Biochemist: The target is the DUF3144 domain-containing protein from Telluria group, and the binder is a nanobody.
Target sequence, numbered from 1: MSEQATQQQQNDDQKFFENIDAYIALANAHENSNKGAPQLVGASLLFAAARYNIFLVARAQGDLETYNGKKEEAKSYFMDQFSKMFDDNWNDYNQHFEQYRNQK
Starting nanobody, numbered straight through from 1 rather than by an antibody scheme: QVQLQESGGGLVQAGGSLRLSCAASGSNFITLGTGWYRQAPGKEREQVAGIFGFPSTNYADSVKGRFTISRDNDTVYLQMNSLKPEDTAVYYCAARVFRLSGRRTVTLYWGQGTQVTVSS

Co-folded model of the target and the binder:
Amino acid sequence: MSEQATQQQQNDDQKFFENIDAYIALANAHENSNKGAPQLVGASLLFAAARYNIFLVARAQGDLETYNGKKEEAKSYFMDQFSKMFDDNWNDYNQHFEQYRNQK
Amino acid sequence: QVQLQESGGGLVQAGGSLRLSCAASGSNFITLGTGWYRQAPGKEREQVAGIFGFPSTNYADSVKGRFTISRDNDTVYLQMNSLKPEDTAVYYCAARVFRLSGRRTVTLYWGQGTQVTVSS
Repeated sequence: MSEQATQQQQNDDQKFFENIDAYIALANAHENSNKGAPQLVGASLLFAAARYNIFLVARAQGDLETYNGKKEEAKSYFMDQFSKMFDDNWNDYNQHFEQYRNQK
Repeated sequence: QVQLQESGGGLVQAGGSLRLSCAASGSNFITLGTGWYRQAPGKEREQVAGIFGFPSTNYADSVKGRFTISRDNDTVYLQMNSLKPEDTAVYYCAARVFRLSGRRTVTLYWGQGTQVTVSS
């Protein structure tokens, strides 16, 4: 039933956005703790994203041979996804540059 | 605004193969999952295959082993082998599109559909 699927989809969508906010909140807390070293926080977050997603890839494979066979496909997928996320966030900052630059 | 365009449908004899394509276009969109659905005359639309993340795939029992979903960037494919007359339907792709800039939204977009007819 589409309404039941819609409710489950809405719950998953809400969790997705809540998770994003939680990760960003943690990054902000680290920036405050690291005396305003945002480049360190950004690099750590980038590494963690790669590490966790490779964990998910590996968990889905039954053995090392299958895992090794997935490398190029996985890399292509994640790089494409990140490229789209990068562009979306770049455009958002472009459109709201002064607002975000002046945020409290 | 996202547009999904299906192609690759047509008439094929039972036992034959077809490959459907779903090309996504538009700006500022992110998809986490795409699915193929079909609707035969007088029946409700049903999901036949889905692809999510990297890659988690699922299939309806009626097509397992015969259909394969795959993805290349913004294009999702459905390889249909060992086709049966019962596979005759209009096939639709659908994608959950996330927009994160400004207002956060998730919208389900549907393609226009492509006819697959399997003759006995």

Structural biologist: Every structure and binding outcome we discuss is a computer prediction; nothing has been measured.

Biochemist: First trial, T31I in CDR1. The starting nanobody has no reliably predicted placement on the target, so I can't say what T31 touches. Is T31I something I'd regret ordering, binding-wise?

Structural biologist: No, predicted binding improves, and I31 is carried forward. In the model, I31 only comes near the target's Q81. That is too little contact to explain the gain.

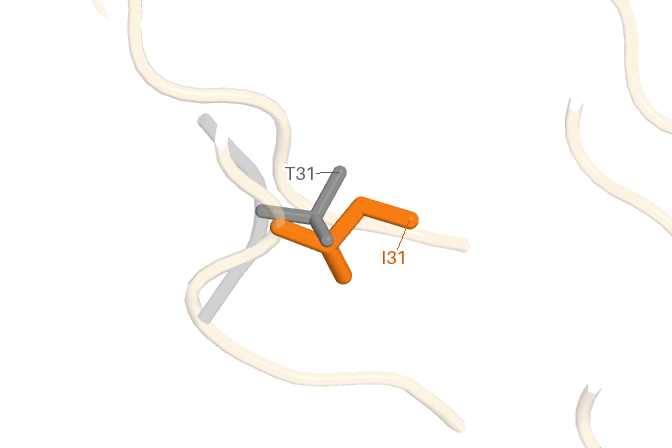
T31I, with the old side chain in gray and the new one in orange; no target residue, which would be blue, is close enough to be drawn. Only one of the repeated predictions is pictured each time, with dashes for its possible hydrogen bonds; the text goes by what most predictions agree on, which may be fewer bonds.

Biochemist: Next, three substitutions together: N28F in CDR1, with F98Y and T105A in CDR3. N28 sits at the edge of the target's D87 and N91, F98 lies against F16 and F17, and T105 just reaches F17. Tighter or looser binding?

Structural biologist: Neither, really; the prediction is about level, so the incumbent stays. F28 now rests on D87, Y98 keeps both phenylalanines, and A105 is still at the edge of F17. Tyrosine is still aromatic, which may be why it can stand in for F98 here.

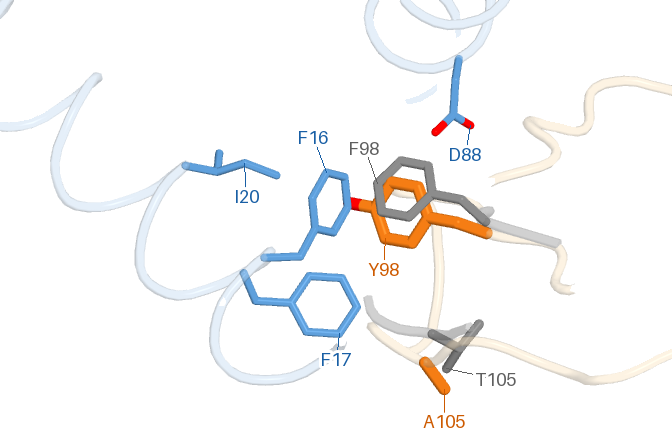
F98Y and T105A, near target residues F16, F17, I20 and D88.

Biochemist: Another trio: I30L in CDR1, with F98W and S101G in CDR3. I30 packs against the target's K84 and M85, F98 against F16 and F17, and S101 hydrogen-bonds to D88. Judge this variant: does binding to the target drop?

Structural biologist: No, it is predicted to climb, and all three substitutions are kept. L30 adds contact with Q81, W98 adds I20, and G101 bonds to D88 through its backbone. The broader hydrophobic contact probably helps, but the trial can't divide the credit.

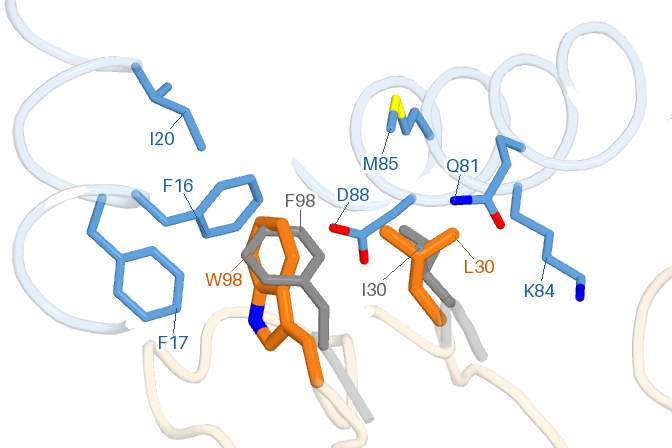
I30L and F98W, near target residues F16, F17, I20, Q81, K84, M85 and D88.

Biochemist: Now L30V, F54L and R96Y. L30 covers Q81, K84 and M85; F54, in CDR2, nestles among V57, E73, A74, Y77 and F78; R96, in CDR3, forms a salt bridge with D13. Do these substitutions tend to improve or spoil binding?

Structural biologist: They spoil it badly, by prediction, and the incumbent stands. The variant has no trustworthy placement, so there are no new contacts to read. Losing the positive charge opposite D13 is a plausible factor, but the three changes are not separated.

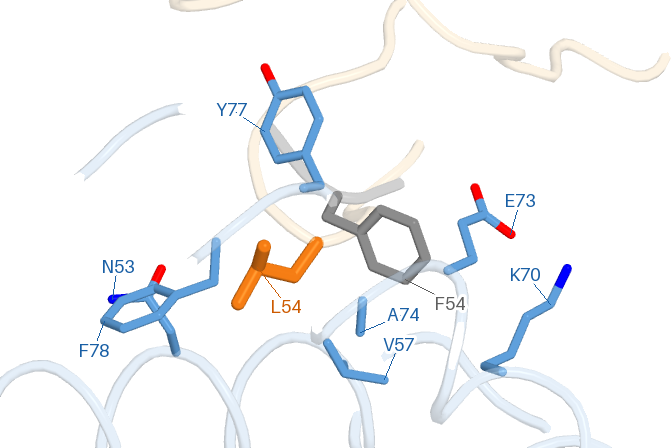
F54L, near target residues N53, V57, K70, E73, A74, Y77 and F78.

Biochemist: Then take F54L alone, from that same five-residue pocket. What does it do to binding?

Structural biologist: It leaves predicted binding about unchanged, and the incumbent keeps F54. L54 holds A74, Y77 and F78, picks up N53, and gives up V57 and E73. A salt bridge from the binder's framework R45 to the target's E3 also disappears. Leucine is probably greasy enough for this spot, so F54L alone doesn't account for the previous trio's collapse.

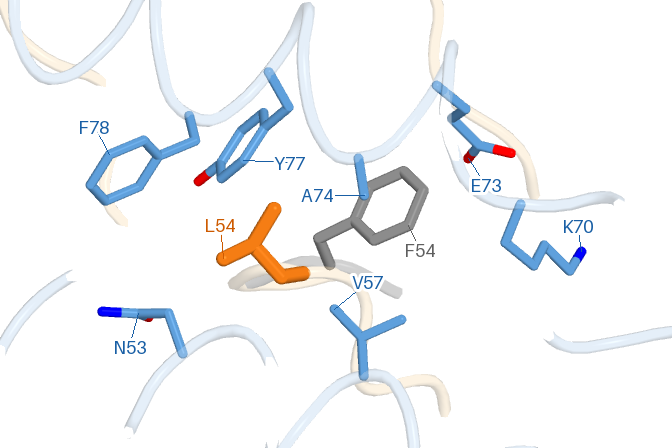
F54L as a single change, near target residues N53, V57, K70, E73, A74, Y77 and F78.

Biochemist: V106M, in CDR3. V106 packs against D13 and F17. Would I regret ordering it?

Structural biologist: Probably; binding is predicted to get worse, and V106 remains. M106 keeps both contacts and adds F16, while the R45–E3 salt bridge goes. F54L lost that bridge too without a penalty, so the contacts don't settle the cause. Methionine's longer, more flexible side chain may simply fit less well.

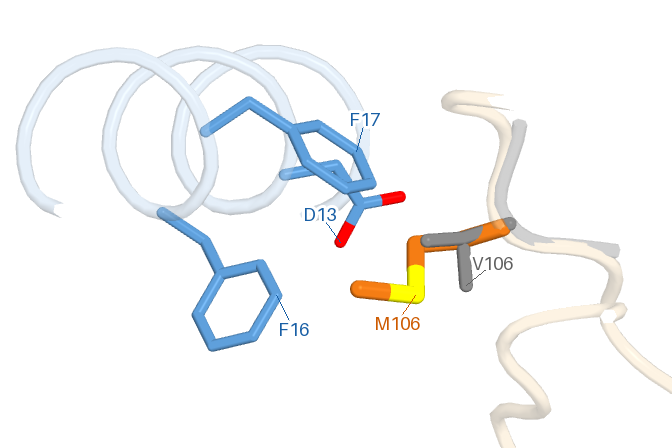
V106M, near target residues D13, F16 and F17.

Biochemist: W98L, in CDR3. W98 covers F16, F17 and I20. Tighter or looser?

Structural biologist: Looser, by prediction, so W98 stays. L98 still meets both phenylalanines but loses I20. Elsewhere, R104 gains a salt bridge with D88, while R45 loses E3 and contacts from framework R71 and N73 fall away. A likely reason is that leucine offers less surface than tryptophan, and no aromatic ring, to a phenylalanine-rich patch.

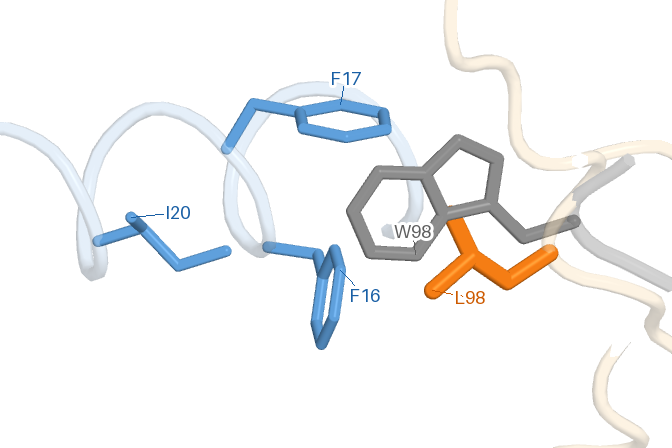
W98L, near target residues F16, F17 and I20.

Biochemist: P55V, in CDR2. P55 only skims A60 and Q61. Does binding drop?

Structural biologist: No, it is predicted to climb, and V55 joins the incumbent. V55 packs against L56, V57 and A60. In the same model, L32 and R96 both rest on D13, and N73 hydrogen-bonds to the backbone of Y77, though L30 loses Q81 and W98 loses I20. The likeliest reason is that valine gives this hydrophobic patch more to hold.

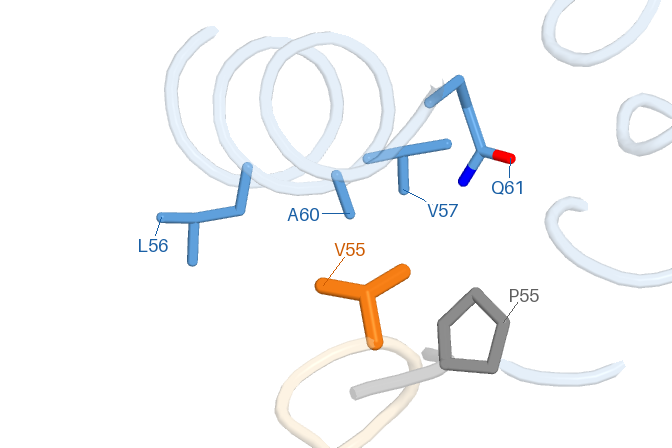
P55V, near target residues L56, V57, A60 and Q61.

Biochemist: L108S, in CDR3. L108 packs against Q4 and A5 near the target's N-terminus. Does the substitution tend to improve or spoil binding?

Structural biologist: Seems to do neither; the prediction is about level, and L108 stays. S108 only grazes M1, S2, E3 and Q9, and L32 and R96 lose their packing on D13. The leucine's contacts with this loop probably contribute little.

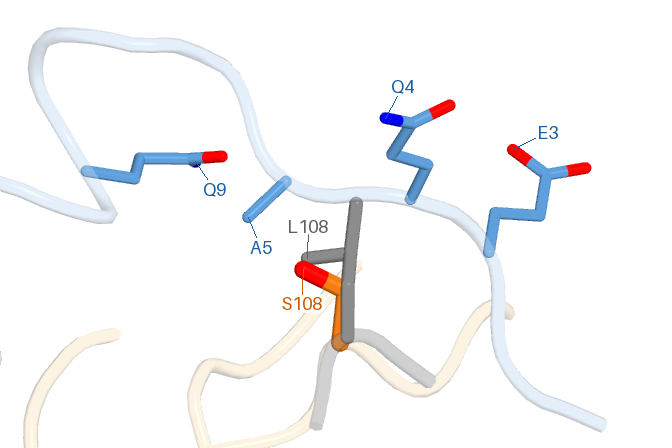
L108S, near target residues E3, Q4, A5 and Q9.

Biochemist: Back to CDR2 with F54Y, where F54 still packs against V57, E73, A74, Y77 and F78. Explain its effect on binding.

Structural biologist: It leaves predicted binding about unchanged, so F54 stays. Y54 keeps all five contacts and adds hydrogen bonds to E73 and to the backbone of A74. Elsewhere Y37 bonds to Q9, and N73 loses its packing on D80. The new bonds may bring little net gain because the same polar groups can bond to water when the proteins are apart.

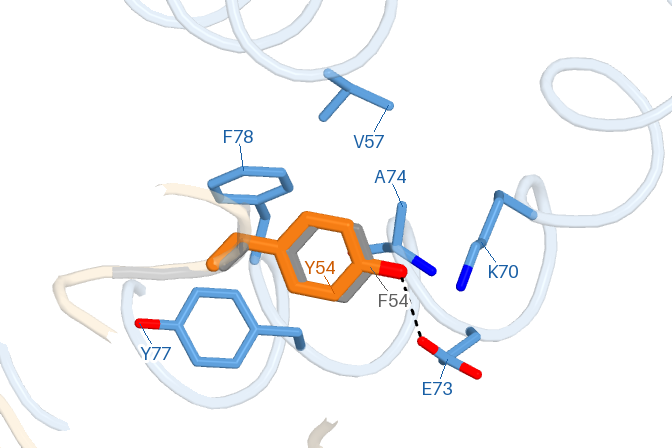
F54Y, near target residues V57, K70, E73, A74, Y77 and F78.

Biochemist: F54Y again, now with V106I and L108S. V106 lies on D13 and F17, L108 on Q4 and A5, and F54 in its usual pocket. A combination to regret?

Structural biologist: Not really; predicted binding is about the same, and the incumbent is kept. Y54 makes the same new hydrogen bonds, I106 keeps D13 and F17, and S108 only skims S2, E3 and Q9. Isoleucine is close to valine in shape and greasiness, which may be why the set is tolerated.

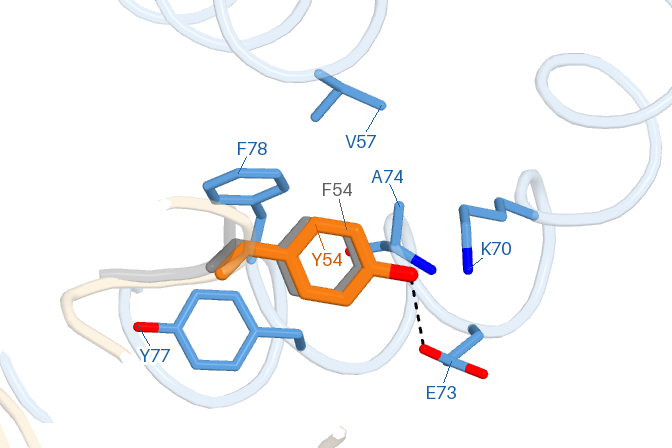
F54Y from the three-substitution variant, near target residues V57, K70, E73, A74, Y77 and F78.

Biochemist: L100V, in CDR3. L100 packs against K84 and D88. Tighter or looser?

Structural biologist: Much looser, by prediction; L100 stays. V100 hydrogen-bonds to D88 through its backbone, but the side-chain packing is gone. L30 also loses K84, L32 loses D13, and V55 loses V57. Valine is shorter, so it probably can't fill leucine's place.

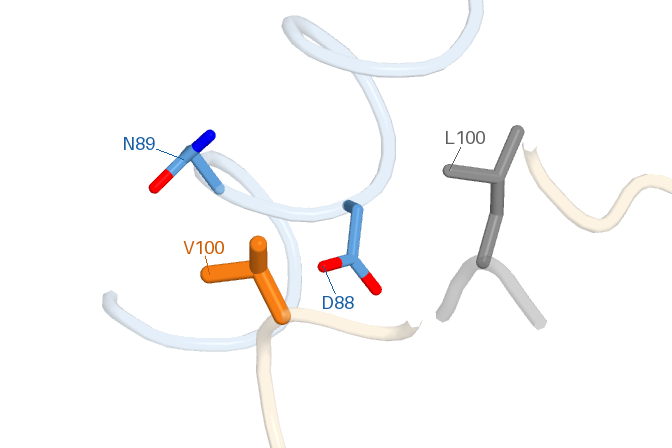
L100V, with the old binder laid onto the new pose, near target residues D88 and N89.

Biochemist: Next door, G101Y. G101 offers a backbone hydrogen bond to D88. Does binding drop?

Structural biologist: Yes, it is predicted to drop sharply, so G101 stays. Y101 still makes that backbone bond, yet N73 loses its hydrogen bonds to S76 and to the backbone of Y77, and L32 loses D13. The large side chain is probably hard to accommodate where glycine has none.

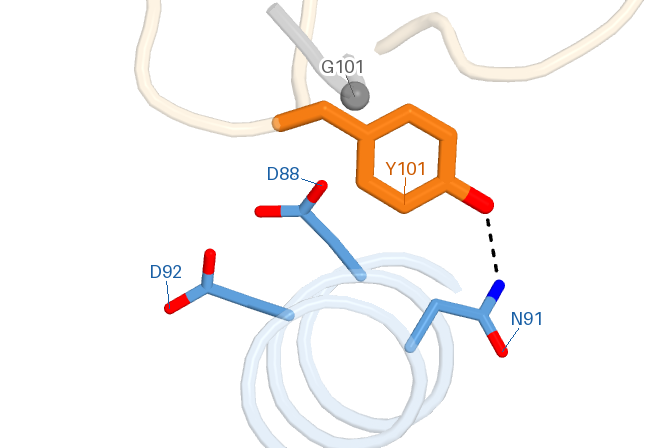
G101Y, near target residues D88, N91 and D92.

Biochemist: L30S, R96Q and R104Y together. L30 packs on K84 and M85. R96 rests on Q9 and D13 and forms a salt bridge with D13; R104, also in CDR3, lies on F17 and forms one with D21. Improve or spoil?

Structural biologist: Spoil, and heavily, by prediction; the incumbent is untouched. No dependable placement emerges, so the new contacts are unknown. Two positive charges facing acidic residues are lost along with a greasy side chain, a likely but undivided cause.

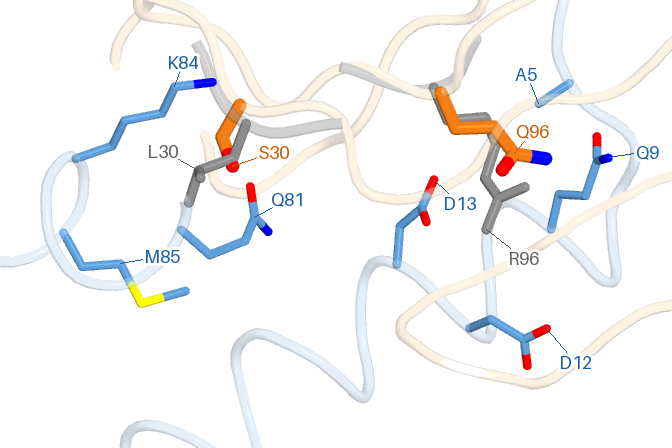
L30S and R96Q, with the variant laid onto the earlier design's pose, near target residues A5, Q9, D12, D13, Q81, K84 and M85.

Biochemist: F29Q in CDR1, with V106R and L108W in CDR3. F29 just reaches K84, V106 packs on D13 and F17, and L108 on Q4 and A5. What does the trio do?

Structural biologist: It impairs predicted binding severely, and none of it is kept. Q29 still only reaches K84, R106 gains a salt bridge with D13, and W108 moves to Q9. The whole pose shifts, and V55 loses V57. R106 adds charge where a greasy residue sat, which may hurt, but the three effects can't be separated.

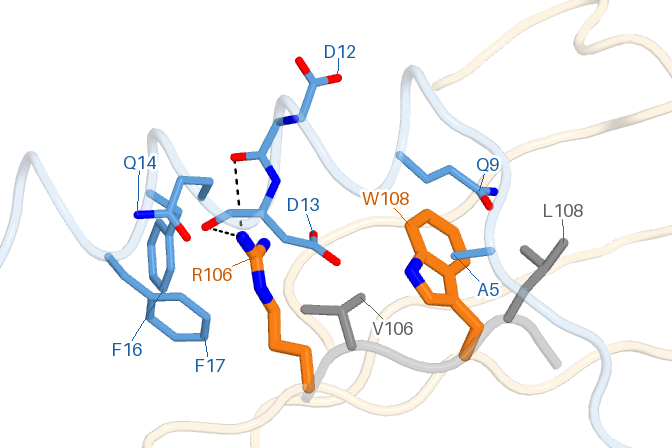
V106R and L108W, near target residues A5, Q9, D12, D13, Q14, F16 and F17.

Biochemist: F29Y alone, then, with F29 at the edge of K84. Would I regret it?

Structural biologist: Probably; binding is predicted to get far worse, and F29 stays. Y29 touches K84 just as lightly. L32 loses D13, and N73 loses D80 and its bond to the backbone of Y77. Those changes don't clearly explain so large a fall.

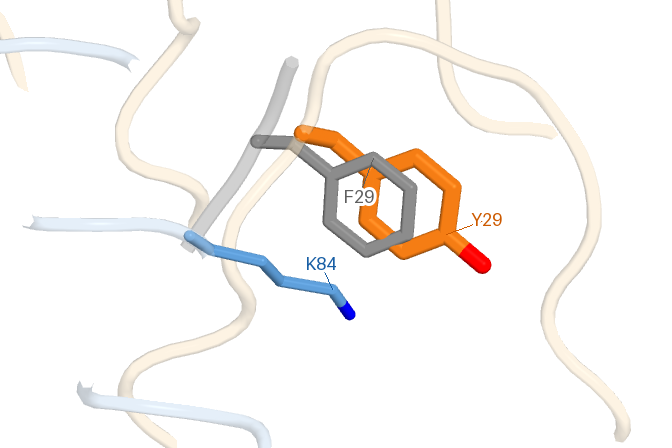
F29Y, near target residue K84.

Biochemist: L30G, F54I and V55Y. L30 holds K84 and M85, F54 its five-residue pocket, and V55 packs on L56, V57 and A60. Tighter or looser?

Structural biologist: Far looser, by prediction; the incumbent stands. G30 barely meets K84, I54 loses E73, and Y55 keeps only A60. W98 picks up M85 and D88, without rescuing the variant. Lost hydrophobic contact is the likely theme, though no single change can be blamed.

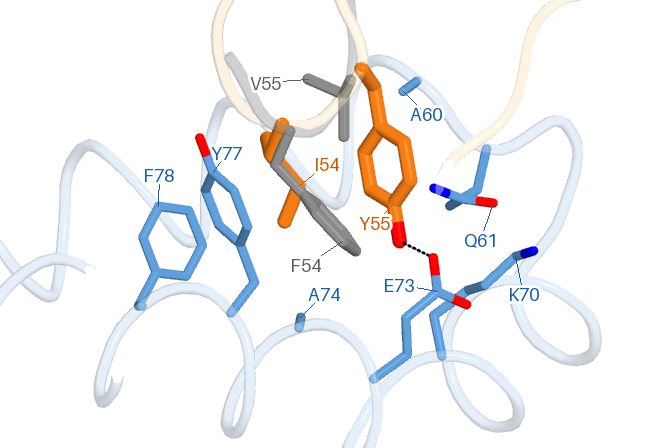
F54I and V55Y, near target residues A60, Q61, K70, E73, A74, Y77 and F78.

Biochemist: R96Q, R104K and L108Y, all in CDR3. R96 bridges to D13 and rests on Q9, R104 bridges to D21 and lies on F17, and L108 covers Q4 and A5. Does binding drop?

Structural biologist: Yes, far down, by prediction, and the incumbent is unchanged. Q96 and Y108 each hydrogen-bond to D13, and K104 keeps both the salt bridge and F17. What is missing is R96's charge against D13, a plausible cause, though Y108 could also contribute.

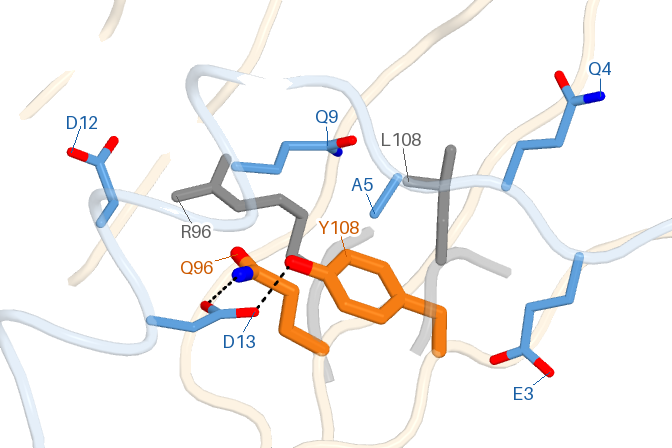
R96Q and L108Y, near target residues E3, Q4, A5, Q9, D12 and D13.

Biochemist: So which design is best overall?

Structural biologist: The one completed by P55V, carrying L30, I31, V55, W98 and G101. It is predicted to bind far better than the start, with moderate confidence in the interface.
Best design: QVQLQESGGGLVQAGGSLRLSCAASGSNFLILGTGWYRQAPGKEREQVAGIFGFVSTNYADSVKGRFTISRDNDTVYLQMNSLKPEDTAVYYCAARVWRLGGRRTVTLYWGQGTQVTVSS

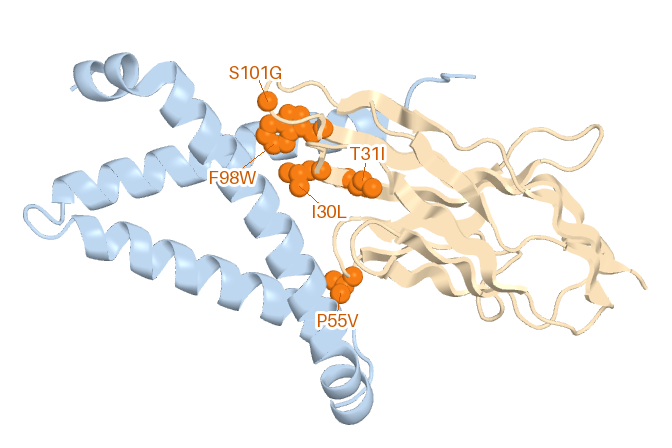
The whole final complex, with the target in pale blue, the binder in pale orange, and the side chains that differ from the start as orange spheres.

Biochemist: What does this target want from a binder?

Structural biologist: The predictions favor greasy side chains framed by positive charge. In CDR2, position 54 needs a hydrophobic residue for the pocket around A74, Y77 and F78; phenylalanine, leucine and tyrosine do about equally well. Position 55 favors valine over proline.

In CDR3, 98 favors a large aromatic against F16 and F17, and leucine is worse. Position 100 wants leucine, not valine, and 101 wants glycine, not tyrosine. Position 106 suits valine; methionine is worse, while isoleucine passes in company.

Biochemist: And the charges?

Structural biologist: Keep arginine at 96 facing D13: every variant without it fails badly, though always alongside other changes. R104 faces D21, but its own importance is never isolated.

In CDR1, keep F29, since even tyrosine is costly for reasons the contacts don't show. Leucine at 30 looks sensible against K84 and M85; valine, serine and glycine appear only in failed groups. Position 108 is more forgiving, accepting serine, but tryptophan and tyrosine there come only with failures. Above all, avoid counting contacts as proof: several variants gain a hydrogen bond or salt bridge and are still predicted to bind worse.